Shaping a minibinder against a GNAT family protein

The surface this binder covers on its target, a GNAT family protein, spans helices, strands and loops. It offers aromatic side chains to rest against, a glycine-rich loop whose backbone is open to hydrogen bonds, and scattered charges. The binder is a three-helix protein of 88 residues.

Target sequence: MADLHPVLTGEKVILARVRPEDVPVMARHFANLELTTYLGSIGGAFSLEDEQAYFESISKSKPDQATFGIYTREGQTYIGGIDLRGINHRHGTAELGISIHDPEYWGGGYGSEAVRLMVEYGMYFLGLHNIQLNVFSYNTRGIAAYKKVGFREIGRRRGAIRLGGERFDAVLMDITADEVDMSRMRGLVRLLDDR

Starting binder: MDEFERFVAIFSRQLQEFEERAARRGRLSERELRQLIDLGIEVAMAVAYSAGGALEDPEDGRRLRELYYRFRDLIQESARALAAARAR

In silico complex, binder last:
């Protein structure tokens, strides 16, 4: 088992580069391995080659993207992924994406803490000014959690998402650096300097 | 209606319809199983990728997990039943 190399550690979660042994867990959660396995037996399209290609794409160093795995602090279990994509270093802007793939960790604030840590990281260490995200309108609890982090709703693409034969909105939210408490990151830098 | 509740209700009702068909007829047809799988994939993707996992309330998490596992269980049971019927 490869050592986990934390980038950020919260109360519940660790953000770190995805370990090679977590790629099959990531693929299972991402595509629901049991359903993908059945689809494979009847001619489904998603394969282990597709999963490996995805991992290779996120493992490459990219100047416009930061990607981490979300691990539980207790037990260091891989539960999801979080990224900042489309990083524009000139303007200090990016889009945040997150997924909690392990159903046992839906609820309890794991995703919310990961988002808070990633926003702080992007604003403090990457020098970002504005981070945006998209969230679907049925996810009213997620929207509420993002507002607690400091995100504000700035618009909707009405009816842009179709699920179960019904239409939902794609909600756009953002947060600016002046709305983020960076004391955790500043404290971390001071501890490293004092060594 | 709260859109979270509408989302849960839509998928719960559709799943219930498949459960009732399976109970009445003993199993789902291959076409019905395919439809059920597509629906289960929609639920899984909608929860995992739309930041549904950012939920703070354990009860909301439990409700989504229960819905996800009911889809999974019916799919697995139906796949086994269909395979058994074709082996005869």
């Amino acid at each position: 088992m490869a050592d986990l190399h934390p980038v950020l550690t919260g109360e519940k979660v660790i953000l770190a580069r995805v370990r090679p042994e977590d790629v099959p867990v990531m693929a299972r959660h991402f595509a629901n391995l049991e359903l993908t396995t059945y689809l494979g037996s009847i001619g489904g399209a998603f394969s282990l080659e597709d999963e490996q290609a995805y991992f290779e794409s996120i493992s490459k160093s990219k100047p416009d993207q930061a990607t981490f795995g979300i691990y539980t602090r207790e037990g260091q279990t891989y539960i999801g992924g979080i990224d900042l994509r489309g990083i524009n270093h000139r303007h200090g802007t990016a889009e945040l994406g997150i997924s909690i793939h392990d159903p046992e960790y839906w609820g309890g604030g794991y995703g919310s803490e990961a988002v808070r840590l990633m926003v702080e990281y992007g604003m403090y260490f990457l020098g970002l000014h504005n981070i945006q995200l998209n969230v679907f309108s049925y996810n009213t609890r997620g929207i509420a959690a993002y507002k607690k982090v400091g995100f504000r709703e700035i618009g909707r693409r009405r009816g842009a998402i179709r699920l179960g034969g019904e239409r939902f909105d794609a909600v756009l939210m953002d947060i600016t650096a002046d709305e983020v408490d960076m004391s955790r990151m500043r404290g971390l830098v001071r501890l490293l300097d004092d060594r | 209606m709260d859109e979270f509740e509408r989302f849960v209700a839509i998928f719960s009702r559709q799943l219930q319809e498949f459960e009732e068909r399976a109970a009445r007829r003993g199993r789902l047809s291959e076409r019905e199983l395919r439809q059920l799988i597509d629906l289960g994939i929609e639920v899984a993707m909608a929860v995992a990728y739309s930041a549904g996992g950012a939920l703070e309330d354990p009860e909301d998490g439990r409700r989504l997990r229960e819905l996800y596992y009911r889809f999974r269980d019916l799919i697995q049971e139906s796949a086994r039943a269909l395979a058994a019927a074709r082996a005869r």

All structures and binding outcomes here are computed, not measured. Each trial makes substitutions in the template, the best binder so far.

Suppose the binder has tyrosine 68 changed to glycine and tyrosine 69 to phenylalanine. The first rests on target Pro103 and Trp106; the second hydrogen-bonds to target Glu104. Is a poorer binder predicted?

Result: Yes, a far poorer one. The binder shifts, its Gly68 grazing target Leu35 and its Phe69 meeting target Glu34. Glycine probably sacrifices packing and helix stability, while phenylalanine lacks the hydrogen-bonding hydroxyl.

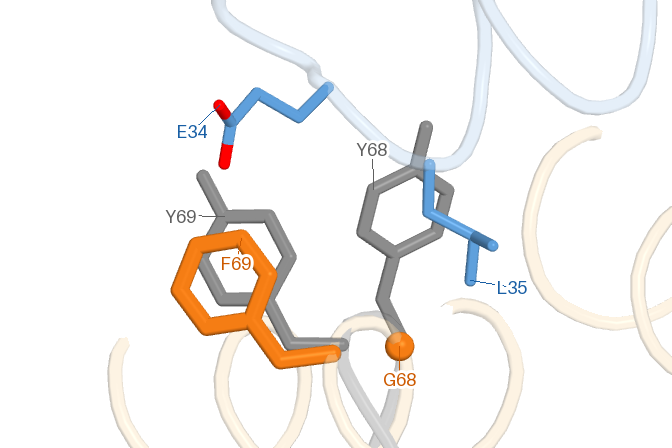
Tyrosine 68 to glycine and tyrosine 69 to phenylalanine, with the old binder overlaid on the new pose, old side chains gray, new ones orange, and target Glu34 and Leu35 blue. Only one of the repeated predictions is pictured each time, with dashes for its possible hydrogen bonds; the text follows the consensus of the predictions, so the two can differ.

If the binder changes glutamate 3 to aspartate, isoleucine 41 to leucine and alanine 51 to leucine, does predicted binding strengthen? The glutamate contacts target Ser137 and Tyr138; the others hardly reach the surface.

Result: Yes, it strengthens, and this becomes the template. Binder Asp3 stays on target Tyr138, and binder Leu41 meets target Glu34. Binder Leu51 covers target Tyr138 and Asn139, plausibly burying surface that alanine leaves open.

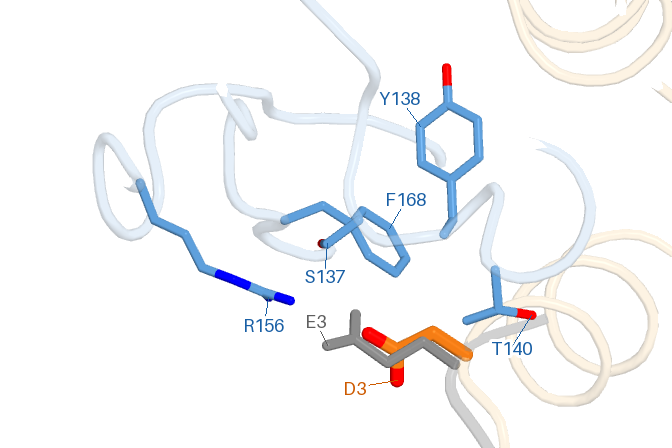
Glutamate 3 to aspartate, beside target Ser137 and Tyr138.

Which way does predicted binding move with valine 47 to phenylalanine, aspartate 60 to lysine and tyrosine 69 to methionine? The originals touch target Trp106, Arg141 and Glu104, respectively.

Result: Sharply downward. No reliable pose emerges, so contacts cannot explain it, though lysine would replace a salt bridge with repulsion.

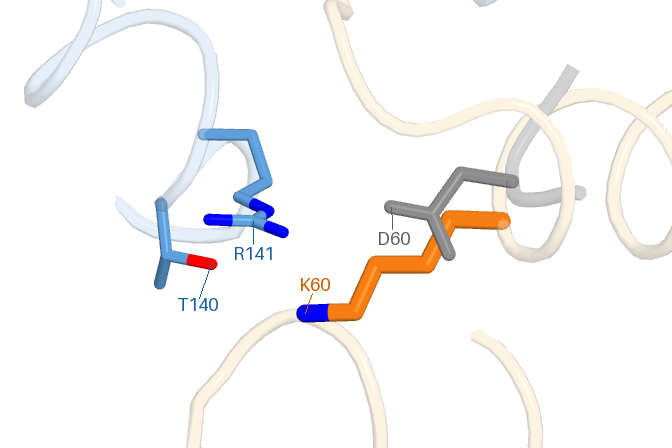
Aspartate 60 to lysine, with target Thr140 and Arg141.

Suppose glutamate 42 goes to asparagine and alanine 54 to methionine. The glutamate contacts target Leu163 and Gly164; the alanine, in a loop, contacts target Ser112 and Tyr146. Is a poorer binder expected?

Result: No, a better one, and both substitutions carry forward. Binder Asn42 stays on target Leu163. Binder Met54 nestles among target Gly111, Ser112, Val115, Ala145 and Tyr146, suggesting a pocket suited to a flexible, nonpolar side chain.

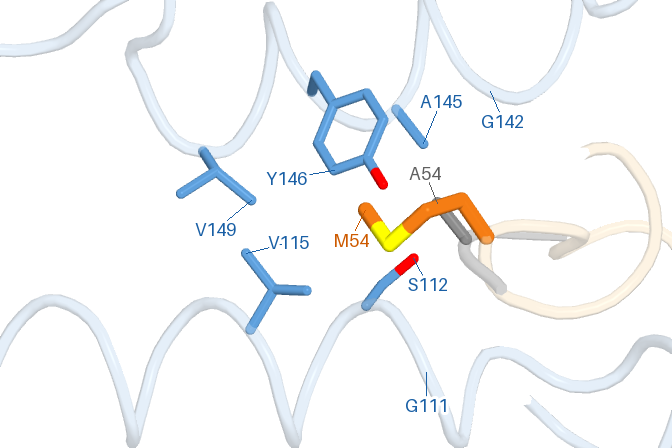
Alanine 54 to methionine, among target Val115, Ala145 and Tyr146.

If aspartate 2 goes to asparagine and glutamate 56 to leucine, does modelled binding get stronger? These acids form salt bridges with target Arg141 and Lys148, respectively.

Result: No, it weakens greatly. The binder moves, its Asn2 making no lasting contact and its Leu56 landing on target Trp106. Removing the charges probably loosens its anchoring.

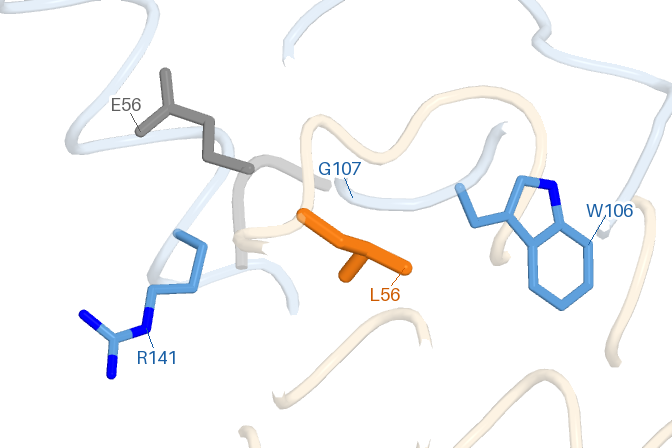
Glutamate 56 to leucine, with the old binder overlaid on the new pose, near target Trp106 and Gly107.

Where does predicted binding go with alanine 48 to arginine and tyrosine 69 to isoleucine? The alanine's backbone pairs with that of target Ile100, and the tyrosine hydrogen-bonds to target Glu104.

Result: Downward. Binder Arg48 contacts target Ser99 and His101 instead, while binder Ile69 has no stable partner. The new contacts apparently fail to repay the lost hydrogen bonds.

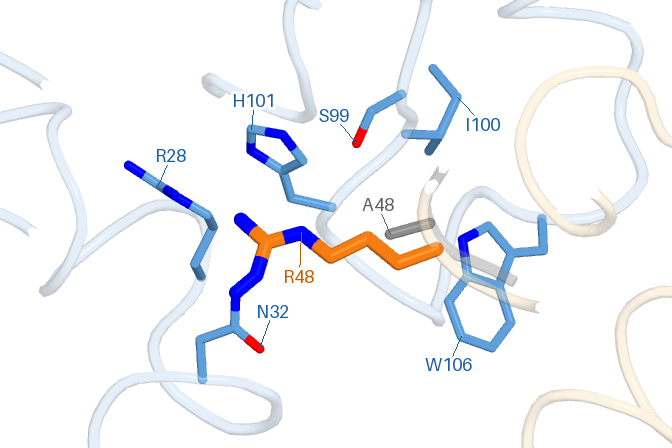
Alanine 48 to arginine, beside target Ser99, Ile100 and His101.

Suppose tyrosine 49 goes to leucine, leucine 55 to valine and arginine 65 to aspartate. Their respective target partners include Ser99, Trp106 and Glu104. Is the predicted binder poorer?

Result: Yes, much poorer. Binder Leu49 only skims the surface, binder Val55 has just a backbone bond to target Gly107, and binder Asp65 touches target Pro103 without a salt bridge. Shorter reach and reversed charge may both hurt.

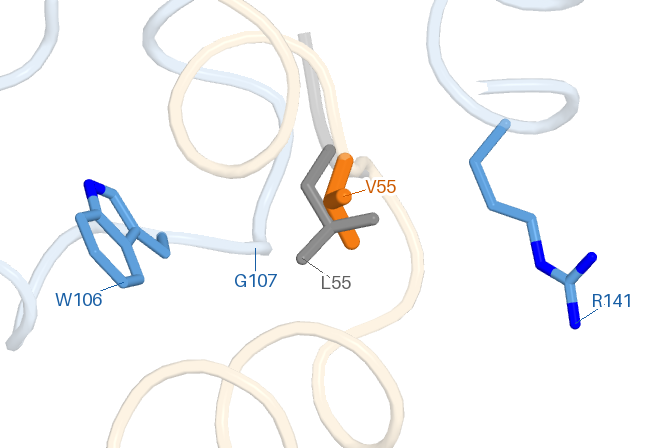
Leucine 55 to valine, near target Trp106, Gly107 and Arg141.

With alanine 46 to leucine, glutamate 56 to aspartate and glycine 61 to phenylalanine, is stronger binding predicted? The alanine lies against target Tyr138, the glutamate pairs with target Lys148, and the glycine brushes target Trp106 and Gly107.

Result: No, far weaker binding. Without a trustworthy pose, crowding by the larger residues and aspartate's shorter reach remain guesses.

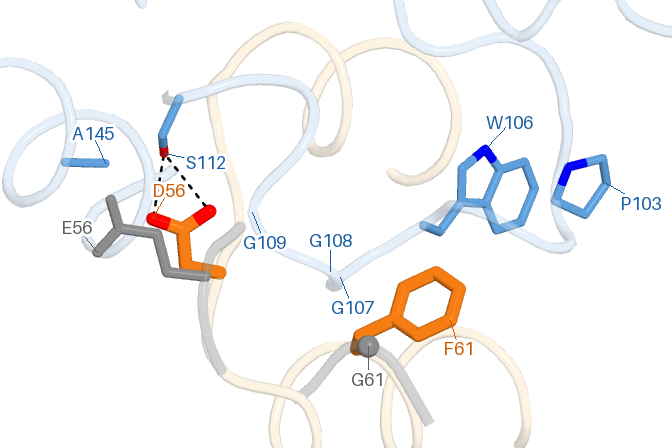
Glutamate 56 to aspartate and glycine 61 to phenylalanine, with target Trp106, Gly107 and Ser112.

Which direction does computed binding take with glutamate 30 to isoleucine and methionine 54 to alanine? The glutamate has no regular partner; the methionine occupies the pocket beside target Val115.

Result: Downward. Binder Ala54 touches target Ser112, Gly142 and Tyr146 but misses Val115 and Ala145. This supports filling the pocket, although neither alanine-methionine comparison isolates that substitution.

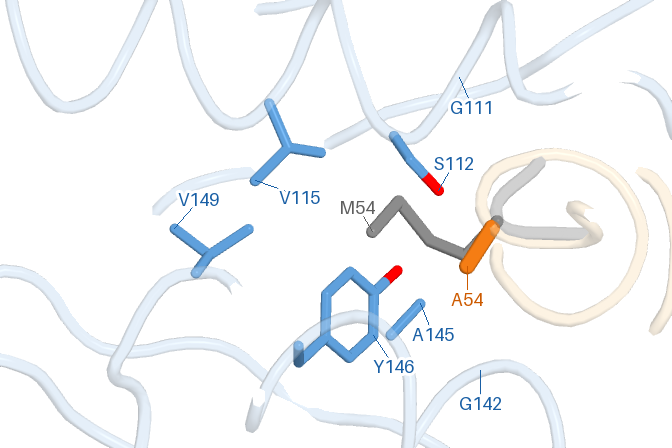
Methionine 54 to alanine, among target Ser112, Val115 and Tyr146.

Suppose phenylalanine 4 goes to lysine and glutamate 30 to aspartate. The phenylalanine leans on target Arg141 and shares a backbone bond with target Tyr138; the glutamate is unengaged. Does predicted binding suffer?

Result: Yes, severely. Binder Lys4 puts positive charge beside target Arg141, which loses its salt bridges to binder Asp2 and Glu5. Repulsion is a likely cause.

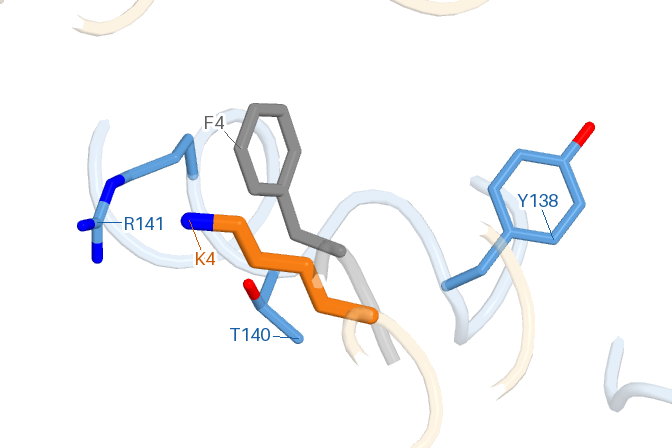
Phenylalanine 4 to lysine, beside target Tyr138 and Arg141.

If phenylalanine 4 goes to leucine, aspartate 57 to asparagine and aspartate 60 to tyrosine, does predicted binding tighten? Binder Phe4 and Asp60 contact target Arg141, while binder Asp57 skims the target's glycine-rich loop.

Result: No, it loosens greatly. Binder Leu4 preserves the old contacts, and binder Asn57 bonds to the backbone of target Gly107. Target Arg141 hydrogen-bonds to binder Tyr60 but loses salt bridges to binder positions 5 and 60, probably a poor trade.

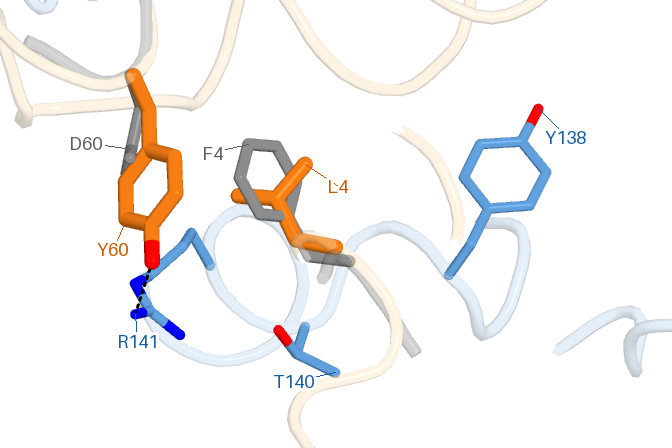
Phenylalanine 4 to leucine and aspartate 60 to tyrosine, near target Tyr138 and Arg141.

How does predicted binding move with glutamate 30 to glutamine, leucine 51 to methionine and glutamate 56 to histidine? The first lacks a stable partner, the second covers target Tyr138 and Asn139, and the third pairs with target Lys148.

Result: Downward. Binder Gln30 grazes target Ile42, and binder Met51 keeps leucine's contacts. Binder His56 still hydrogen-bonds to target Ser112 but lacks the salt bridge, a plausible cost.

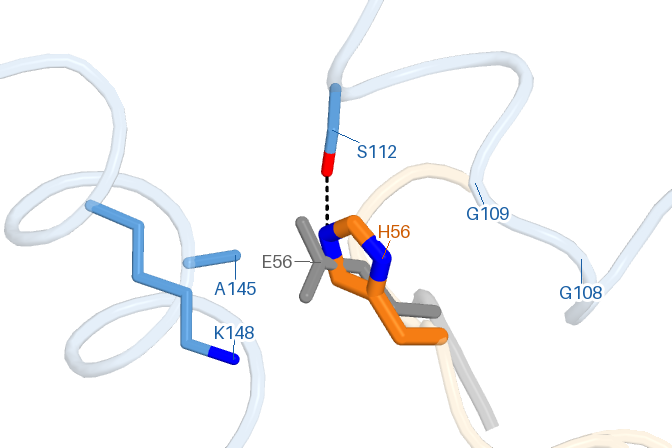
Glutamate 56 to histidine, near target Ser112 and Lys148.

Suppose phenylalanine 11 goes to glutamine, methionine 54 to histidine and leucine 55 to serine. Their target neighbours include Leu163, Val115 and Trp106, respectively. Is a poorer binder predicted?

Result: Yes, a much poorer one. Binder His54 stays in the pocket and hydrogen-bonds to target Tyr146, but binder Gln11 scarcely reaches target Leu163, and binder Ser55 loses target Trp106. Polar groups seem unable to replace this hydrophobic packing.

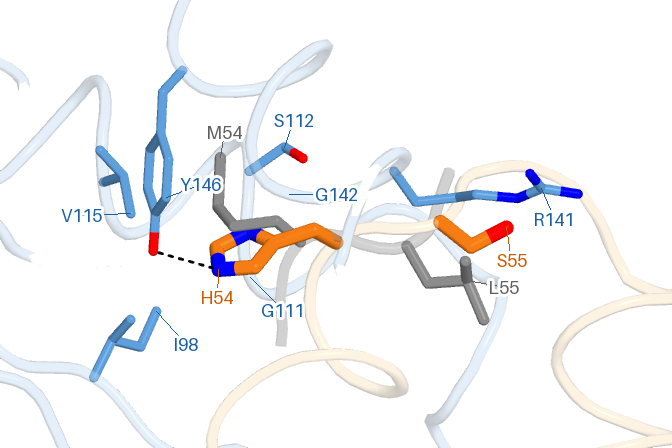
Methionine 54 to histidine and leucine 55 to serine, among target Val115, Arg141 and Tyr146.

If leucine 41 goes to isoleucine, alanine 44 to tyrosine and tyrosine 49 to phenylalanine, does modelled binding strengthen? On the binder's second helix, the leucine touches target Leu35, the alanine nothing consistently, and the tyrosine target Ser99.

Result: Yes, it strengthens, giving a new template. Binder Tyr44 reaches target His29, Asn32 and Trp106 and hydrogen-bonds to the backbone of target His101. Binder Ile41 adds target Asn32 and Thr36, and binder Phe49 adds target Phe30. Filling unused space likely helps, though no single substitution can claim the gain.

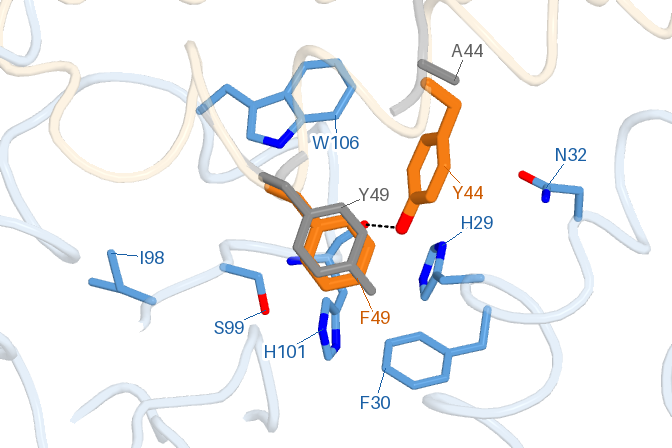
Tyrosine 49 to phenylalanine and alanine 44 to tyrosine, near target His29, Phe30 and Trp106.

Which way does predicted binding go with leucine 55 to valine, aspartate 60 to glutamate and tyrosine 68 to proline? The leucine and tyrosine both touch target Trp106; the aspartate pairs with target Arg141.

Result: Steeply downward. Binder Glu60 keeps the salt bridge, but binder Val55 again has only a backbone bond to target Gly107. Binder Pro68 meets target Phe30 and Trp106, yet probably disrupts its own helix.

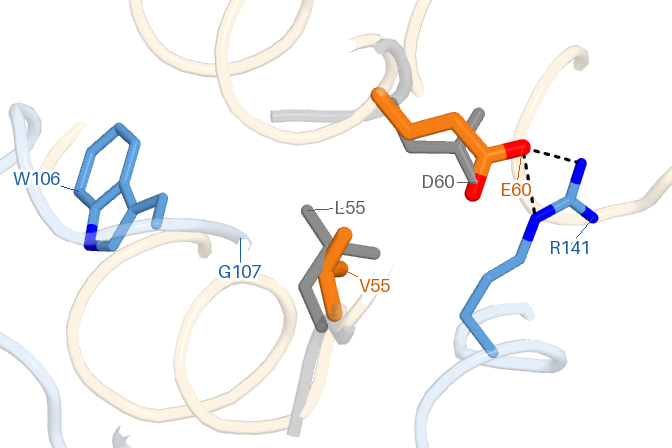
Leucine 55 to valine and aspartate 60 to glutamate, beside target Trp106, Gly107 and Arg141.

The best design comes from the fourteenth trial and is predicted to bind far better than the start, with a confidently modelled interface. It carries glutamate 3 to aspartate, glutamate 42 to asparagine, alanine 44 to tyrosine, tyrosine 49 to phenylalanine, alanine 51 to leucine and alanine 54 to methionine. Position 41 is back to isoleucine.

Final binder: MDDFERFVAIFSRQLQEFEERAARRGRLSERELRQLIDLGINVYMAVAFSLGGMLEDPEDGRRLRELYYRFRDLIQESARALAAARAR

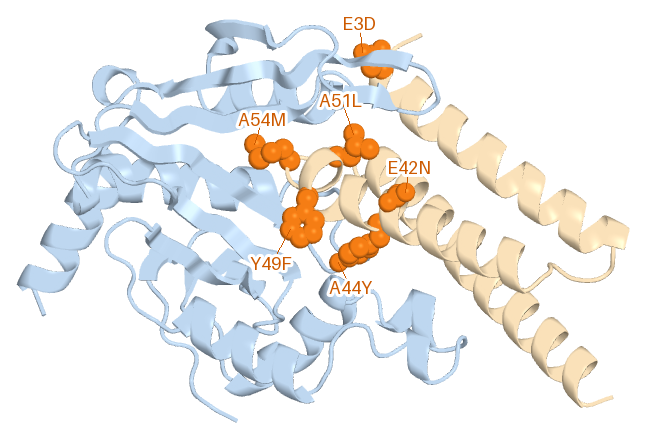
The final complex, with the target pale blue, the binder pale orange and side chains that differ from the start as orange spheres.

Because substitutions come in groups, lessons about single positions are inferences. In the binder's loop, the predictions favor Met54 filling the pocket by target Val115, Leu55 against target Trp106, and Glu56 reaching target Lys148. Around target Arg141, they favor binder Phe4 with acids at positions 2, 5 and 60.

Along the binder's helices, they favor nonpolar or aromatic packing from Phe11, Ile41, Tyr44, Phe49, Leu51 and Tyr68, with Arg65 and Tyr69 supplying polar partners for target Glu104. They disfavor adding positive charge near target Arg141, giving up salt bridges, shortening the binder's side chains at 54 to 56, and putting glycine or proline at its position 68.